# Shaping a minibinder for CysO-cysteine peptidase

Our target is CysO-cysteine peptidase.

Target sequence: MLTITRALYDQIVAHARADHPDEACGVVAGPAGTGRPERFIPMLNAARSPTFYEFDSGDLLKLYREMDDRDEEPVVVYHSHTATEAYPSRTDVTYANEPGAHYVLVSTADTDGAGPFQFRSYRIVDGEITEEEVEVVETY

Starting binder sequence: SRFLEEMREELRKKIRETDDPDDREFYRDMLEKIERLLESGEYEKYERGSFSGQLRFWLDFREWRRRRRR

Every structure here is computed, and every effect on binding is an estimate that no experiment has tested.

## 1. Arginine at position 45

With arginine in place of Lys45, the binder is predicted to match the starting design, our first baseline.

We are in the loop before the binder's third helix. The lysine has no lasting partner, while the arginine version forms a backbone hydrogen bond with target Asn97. The swap preserves the positive charge, and a backbone bond needs no particular side chain, which may be why so little happens. We keep lysine.

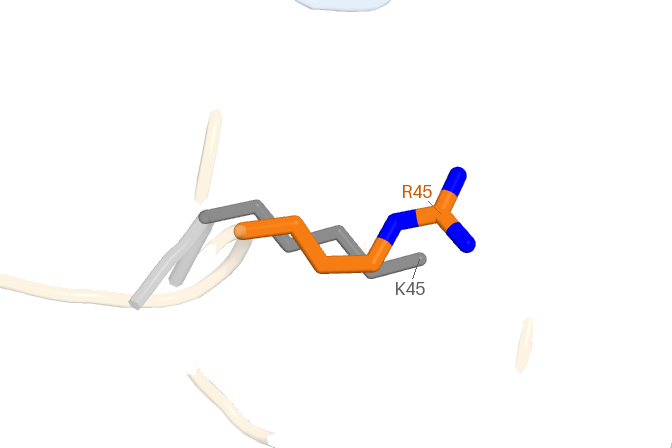
Arginine in place of binder Lys45, with the old side chain gray and the new one orange; target residues, blue in close-ups, are too distant to appear here. Each close-up shows one of several predicted models, with close polar atoms joined by dashes; a bond that most other predictions lack is treated as absent in the text.

## 2. Tyrosine at position 58

For tyrosine in place of Trp58, the modeling flags a possible gain in affinity.

From the third helix, tryptophan rests against target Tyr64, Met67, Asp68 and Pro74. Tyrosine keeps most of that packing and hydrogen-bonds to the backbone of target Asp68 and Glu72. Its smaller ring may simply fit this site better, so we cannot assume the new bonds are responsible. Tyr58 joins the baseline.

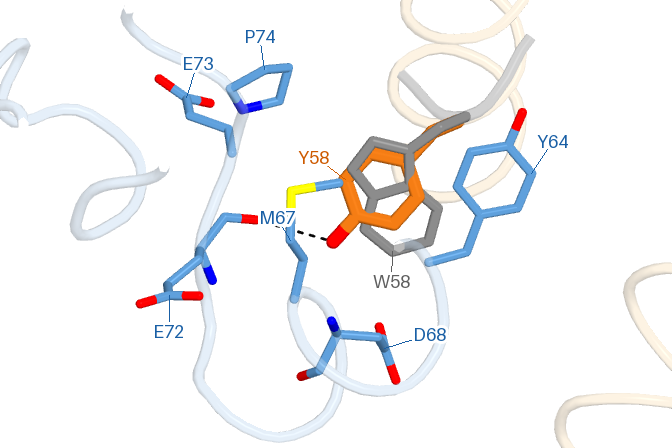
Tyrosine in place of binder Trp58, among target Tyr64, Met67, Asp68, Glu72 and Pro74.

## 3. Positions 14, 30, 45 and 48

Once we have arginine in place of Lys14, phenylalanine in place of Met30, glutamine in place of Lys45 and histidine in place of Arg48, predicted affinity is far lower.

Arg14 adds a hydrogen bond to the backbone of target Gly58, and Phe30 reaches target Leu61 as well as Tyr64. His48 still leans on target Tyr95, which Gln45 only grazes. Elsewhere, binder Ser52 loses its bond to target Tyr95, and binder Arg62 its salt bridge to target Asp71. This step alone cannot single out a cause, and we keep none of it.

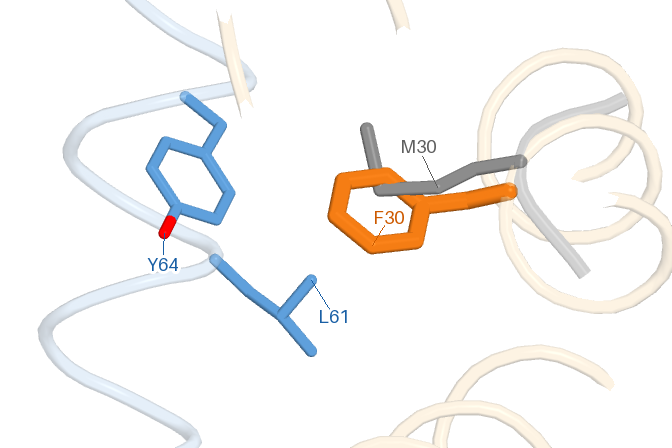
Phenylalanine in place of binder Met30, beside target Leu61 and Tyr64.

## 4. Glycine at position 48

Were the binder to take on glycine in place of Arg48, the expected result would be improved binding.

This loop arginine lies against target Tyr95, whereas glycine merely brushes that residue, Thr51 and Phe52. Binder Arg56 gains packing with target Asn97, but binder Ser52 loses its bond to target Tyr95. The contacts don't readily explain the gain; perhaps glycine's flexibility lets the loop settle more comfortably. We carry Gly48 forward.

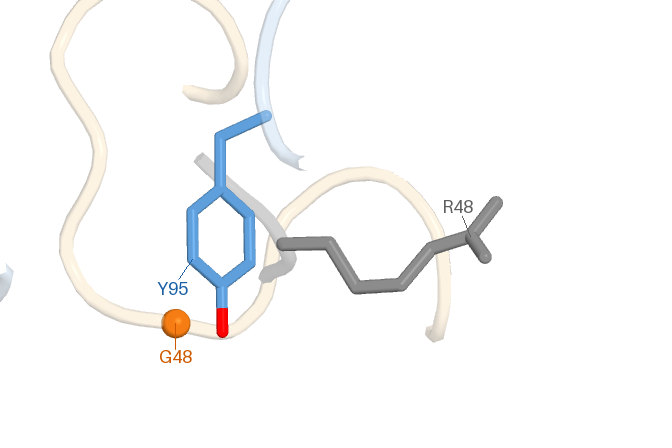
Glycine in place of binder Arg48, near target Tyr95.

## 5. Leucine at position 51

With leucine in place of Phe51, the modeled binder appears to equal the baseline.

Here the start of the third helix meets a hydrophobic patch: target Gly26, Val27, Met43, Phe55, Leu63 and Val77. Leucine gives up Leu63 and Val77 but covers the rest, suggesting that the patch accepts a sizable nonpolar side chain with or without a ring. The baseline is unchanged.

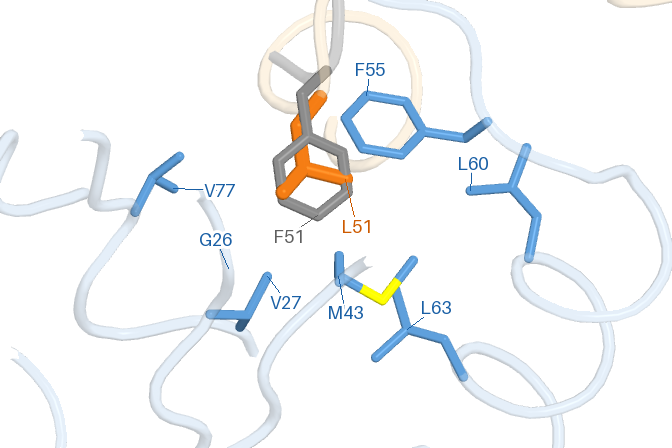
Leucine in place of binder Phe51, facing target Gly26, Val27, Met43, Phe55, Leu63 and Val77.

## 6. Phenylalanine at position 30

For phenylalanine in place of Met30, now on its own, the prediction signals a large loss of affinity.

Methionine, on the second helix, touches target Tyr64. Phenylalanine adds target Leu61, but binder Phe57 comes away from Tyr64, and binder Arg56 loses its bond to the backbone of target Asn97. A rigid ring plausibly disturbs packing that a flexible methionine accommodates. This could also account for much of step 3. Methionine stays.

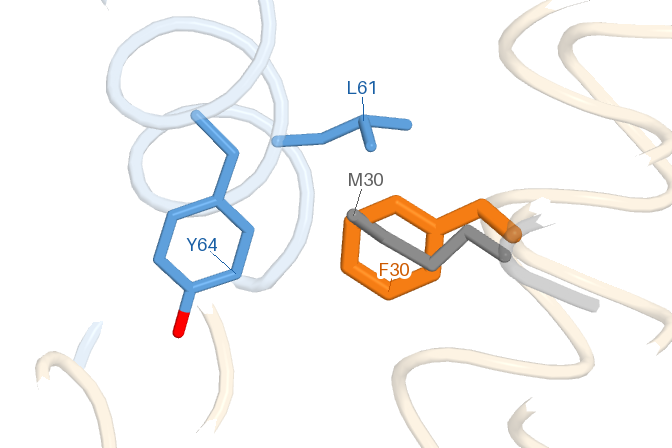
Phenylalanine in place of binder Met30, with target Leu61 and Tyr64.

## 7. Positions 6, 26, 51 and 54

Once the sequence has alanine in place of Glu6, tryptophan in place of Phe26, leucine in place of Phe51 and alanine in place of Gln54, computed affinity is higher.

Position 6 hardly meets target Ser57 either way. Trp26 keeps the packing against target Tyr64, Arg65 and Asp68 and, having a ring NH, adds a hydrogen bond to Asp68. Leu51 occupies the hydrophobic patch, and Ala54 preserves glutamine's contacts with target Leu60 and Tyr64 using less bulk. Meanwhile, binder Ser52 bonds to the backbone of target Tyr95 and Asn97 and meets Tyr103. We cannot credit any one change, and all four enter the baseline.

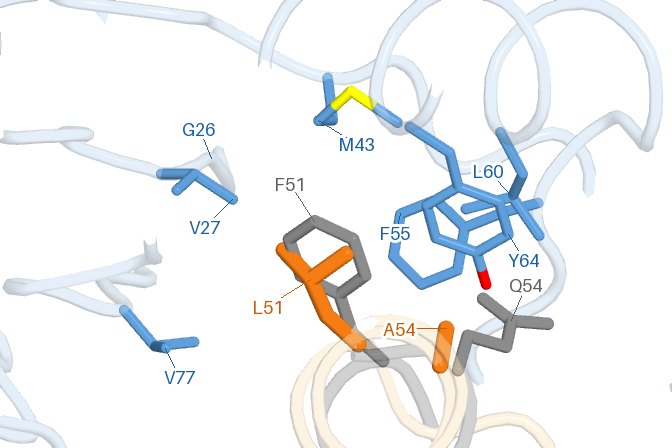
Leucine in place of binder Phe51 and alanine in place of Gln54, with target Val27, Met43, Phe55, Leu60 and Tyr64.

## 8. Asparagine at position 53

Were we to put asparagine in place of Gly53, predicted binding would be about the same.

This third-helix glycine skims target Tyr95 and Asn97, and asparagine makes a hydrogen bond to Asn97. Polar groups must give up water to pair with each other, so the net benefit may be small. We retain glycine.

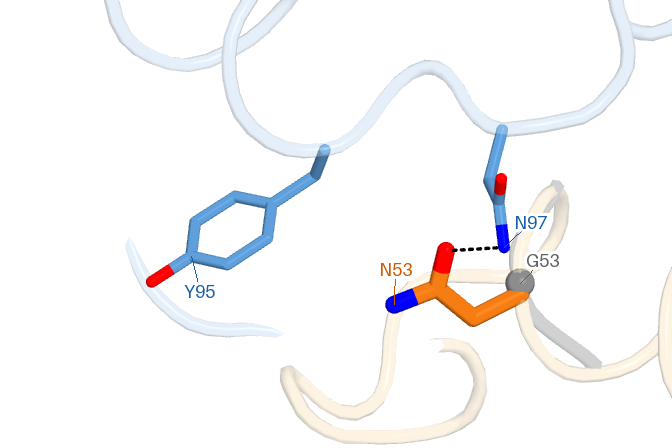
Asparagine in place of binder Gly53, beside target Tyr95 and Asn97.

## 9. Valine at position 62

With valine in place of Arg62, the binder looks level with the baseline in the predictions.

Farther along the third helix, arginine forms salt bridges with target Asp68 and Asp71 and bonds to the backbone of Glu72. Valine holds none of these, and binder Tyr58 also loses touch with target Glu72 and Pro74. The charge pairs apparently contribute little overall, perhaps because water competes for them. With no gain, Arg62 remains.

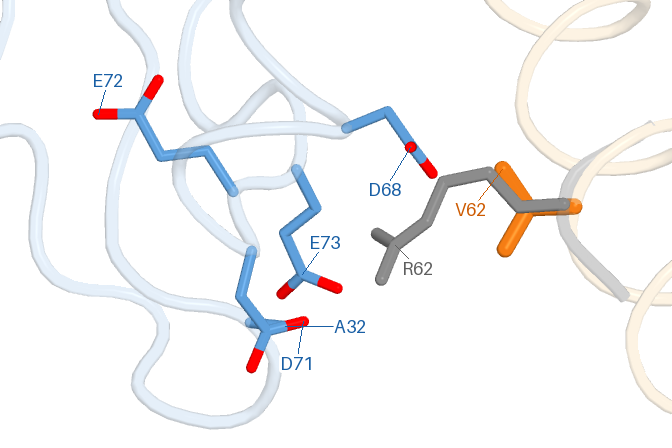
Valine in place of binder Arg62, near target Asp68, Asp71, Glu72 and Glu73.

## 10. Threonine at position 53

For threonine in place of Gly53, the forecast is little or no effect on affinity.

Like asparagine, threonine turns glycine's faint contact with target Asn97 into a hydrogen bond, while binder Leu55 slips away from target Val77. Both polar replacements thus find the same partner with no evident reward. Glycine stays.

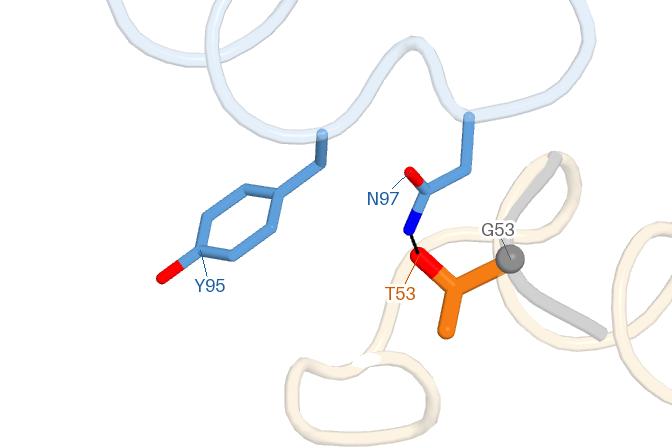
Threonine in place of binder Gly53, next to target Tyr95 and Asn97.

## 11. Phenylalanine at position 26

Once phenylalanine is back in place of Trp26, estimated affinity is essentially unchanged.

Either ring reaches from the second helix to target Tyr64, Arg65 and Asp68. The hydrogen bond to Asp68 disappears, and the binder's own Arg65 regains a salt bridge with that aspartate. So tryptophan seems unnecessary for the gain in step 7, though it remains in the baseline.

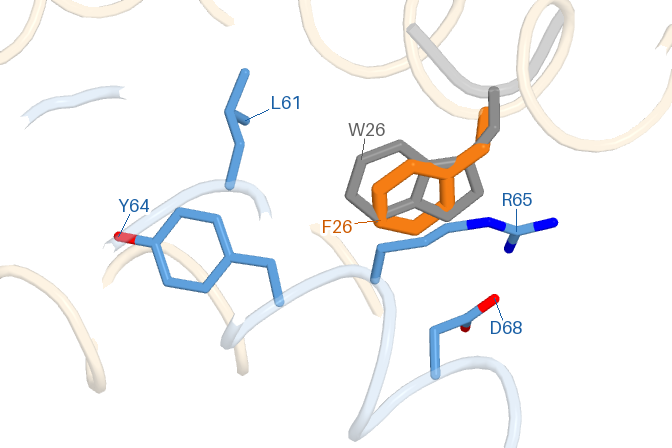
Phenylalanine in place of binder Trp26, with target Leu61, Tyr64, Arg65 and Asp68.

## 12. Positions 30, 52, 56 and 58

Were the binder to carry phenylalanine in place of Met30, alanine in place of both Ser52 and Arg56, and phenylalanine in place of Tyr58, we would expect weaker binding.

Ala52 cannot make serine's bonds to the backbone of target Tyr95 and Asn97, and Ala56 drops the salt bridge with target Glu98. Phe58 loses tyrosine's bonds to the target backbone. With Phe30, binder Phe57 again leaves target Tyr64. Step 6 makes Phe30 a suspect, although the setback here is smaller. The baseline stands.

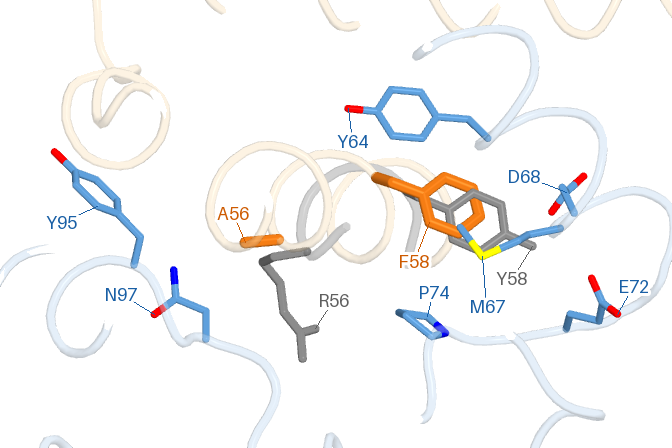
Phenylalanine in place of binder Tyr58 and alanine in place of Arg56, with target Tyr64, Met67, Asp68, Tyr95 and Asn97.

## 13. Positions 45, 52, 56 and 58

With proline in place of Lys45, alanine in place of both Ser52 and Arg56, and phenylalanine in place of Tyr58, the binder is predicted to underperform the baseline.

Proline preserves the loop's backbone bond to target Asn97. The polar links from binder positions 52, 56 and 58 vanish again, along with binder Ser50's bond to target Tyr95 and binder Arg62's salt bridges. Since Met30 is intact this time, those links may matter collectively, though proline could also contribute. We discard the set.

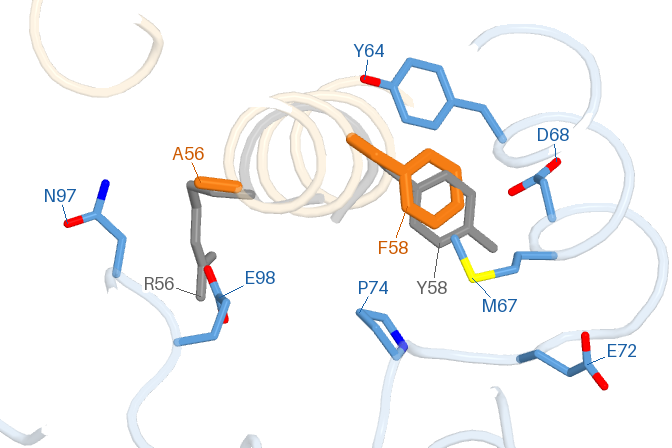
Phenylalanine in place of binder Tyr58 and alanine in place of Arg56, with target Tyr64, Asp68, Glu72, Asn97 and Glu98.

## 14. Positions 10, 55, 58 and 62

For leucine in place of Glu10, phenylalanine in place of Leu55, glycine in place of Tyr58 and leucine in place of Arg62, the modeling flags a steep fall in affinity.

Leu10 still meets target Ser57 and Leu61. The new ring at binder position 55 trades target Pro74 for target Phe55 and Leu63, and Leu62 swaps salt bridges for packing against target Met67 and Asp68. Gly58 retains only a trace of contact with target Tyr64. Emptying that aromatic site, with a residue that also destabilizes helices, is a likely cause but is not isolated. Nothing is carried forward.

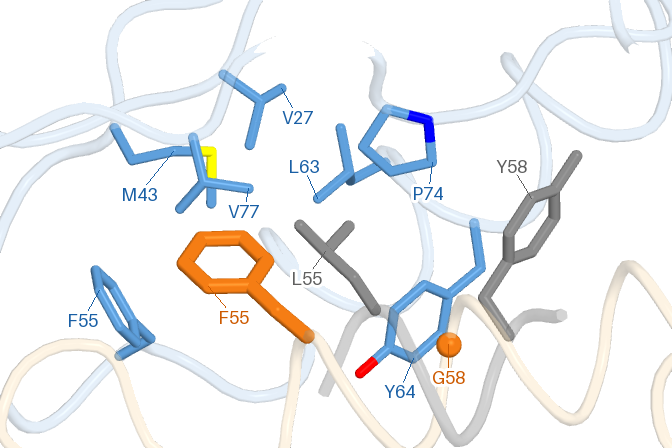
Phenylalanine in place of binder Leu55 and glycine in place of Tyr58, among target Val27, Phe55, Leu63, Tyr64, Pro74 and Val77.

## 15. Phenylalanine at position 58

Once phenylalanine is in place of Tyr58, with nothing else altered, predicted affinity holds about steady.

The ring still lies against target Tyr64, Met67 and Asp68, but loses Pro74 and the bonds to the backbone of Met67, Asp68 and Glu72. Think back to step 2: ring size now looks more important than the hydroxyl. Nor does this change alone explain steps 12 and 13. We keep tyrosine.

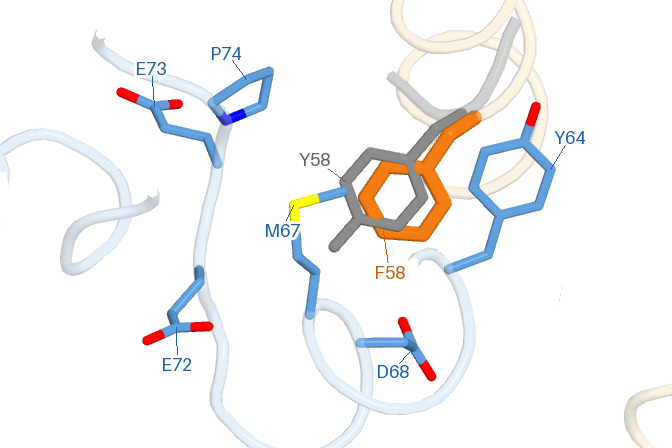
Phenylalanine in place of binder Tyr58, among target Tyr64, Met67, Asp68, Glu72 and Pro74.

## 16. Positions 10, 22, 51 and 58

Were we to put lysine in place of Glu10, leucine in place of Asp22, phenylalanine in place of Leu51 and threonine in place of Tyr58, computed binding would be much weaker.

Lys10 keeps target Ser57 but loses Gly58 and Leu61. Position 22 stays at the fringe of target Arg65, and Phe51 returns to a patch that has accepted it before. Thr58 reaches only target Tyr64, while binder Ser50 and Ser52 each lose some hydrogen bonding. As in step 14, suspicion falls on the missing ring at 58, though the other changes may share the blame. The baseline stays.

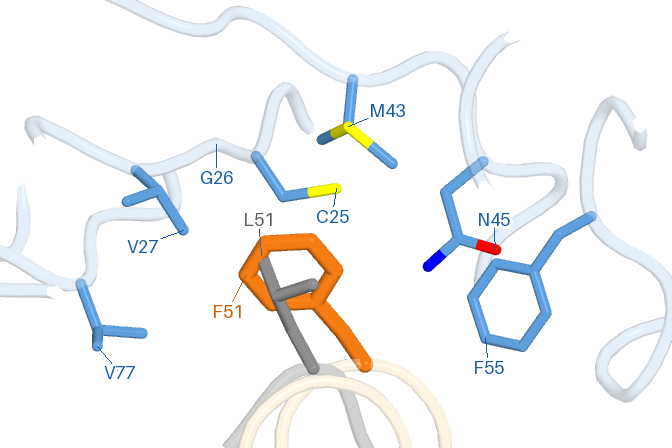
Phenylalanine in place of binder Leu51, facing target Cys25, Gly26, Val27, Met43, Phe55 and Val77.

## 17. Leucine at position 10

With leucine alone in place of Glu10, the modeled binder appears to match the baseline.

From the first helix, glutamate lies along target Ser57, Gly58 and Leu61, and leucine keeps Ser57 and Leu61. The negative charge therefore seems dispensable, and this change is an unlikely source of the drop in step 14. Glu10 remains.

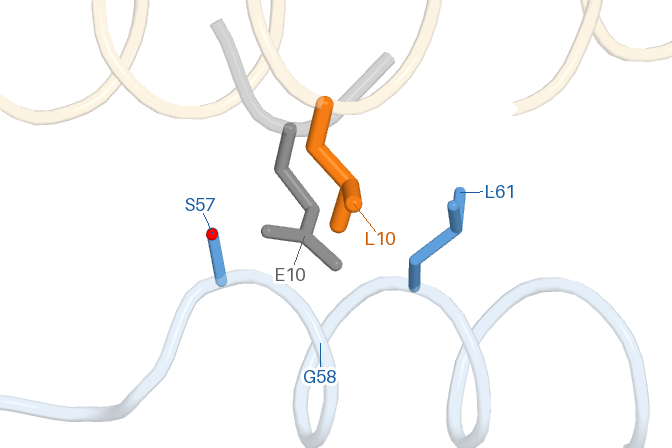
Leucine in place of binder Glu10, beside target Ser57, Gly58 and Leu61.

## 18. Asparagine at position 6

For asparagine in place of Ala6, the prediction points to no real shift in affinity.

This first-helix alanine scarcely reaches target Ser57, and the asparagine version makes a backbone hydrogen bond with it. As at position 53, an extra bond at the margin seems to buy little. We keep alanine.

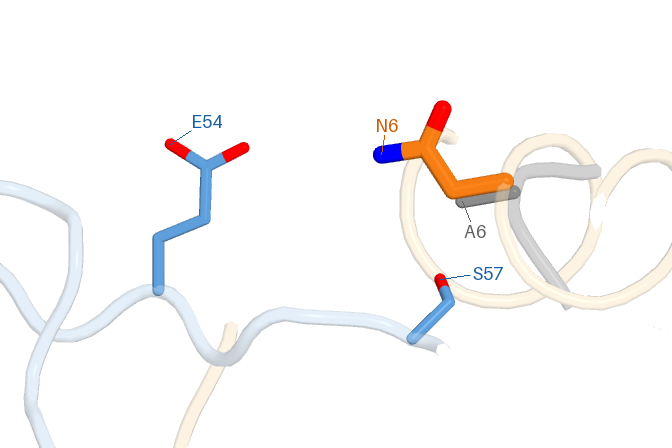
Asparagine in place of binder Ala6, near target Glu54 and Ser57.

## The resulting design

Our best design is the baseline from step 7: SRFLEAMREELRKKIRETDDPDDREWYRDMLEKIERLLESGEYEKYEGGSLSGALRFYLDFREWRRRRRR

It differs from the start by Ala6, Trp26, Gly48, Leu51, Ala54 and Tyr58. It is predicted to bind far better, and its interface is modeled with confidence.

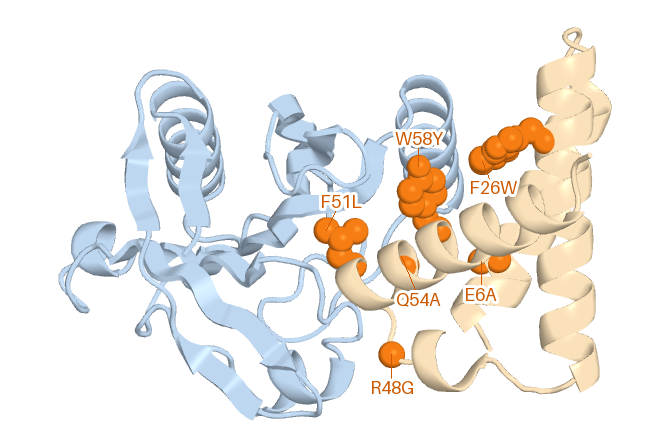
The whole final complex, with the target pale blue, the binder pale orange and the side chains that differ from the start as orange spheres.

## What this target wants from a binder

The predictions favor well-fitted packing around target Tyr64. That means a single aromatic ring at binder position 58, tyrosine or phenylalanine, and flexible methionine at 30, while either phenylalanine or tryptophan serves at 26.

The target's patch around Val27, Met43 and Phe55 accepts leucine or phenylalanine at binder position 51, with binder Leu55 alongside. Binder Phe3, Met7 and Leu11 cover target Leu60 and Leu61, though we never vary them. Glycine is favored over arginine at loop position 48. Alanine at 54 belongs to a favorable combination, but its own share is unknown. Binder Ser52 and Arg56 look worth keeping as polar partners for the target loop from Tyr95 to Glu98, although that evidence comes only from grouped changes.

Expect little from extra hydrogen bonds at binder positions 6 and 53, or from the charges at 10 and 62. Above all, the predictions argue against phenylalanine at 30 and, judging from combined changes, against shrinking position 58 to glycine or threonine.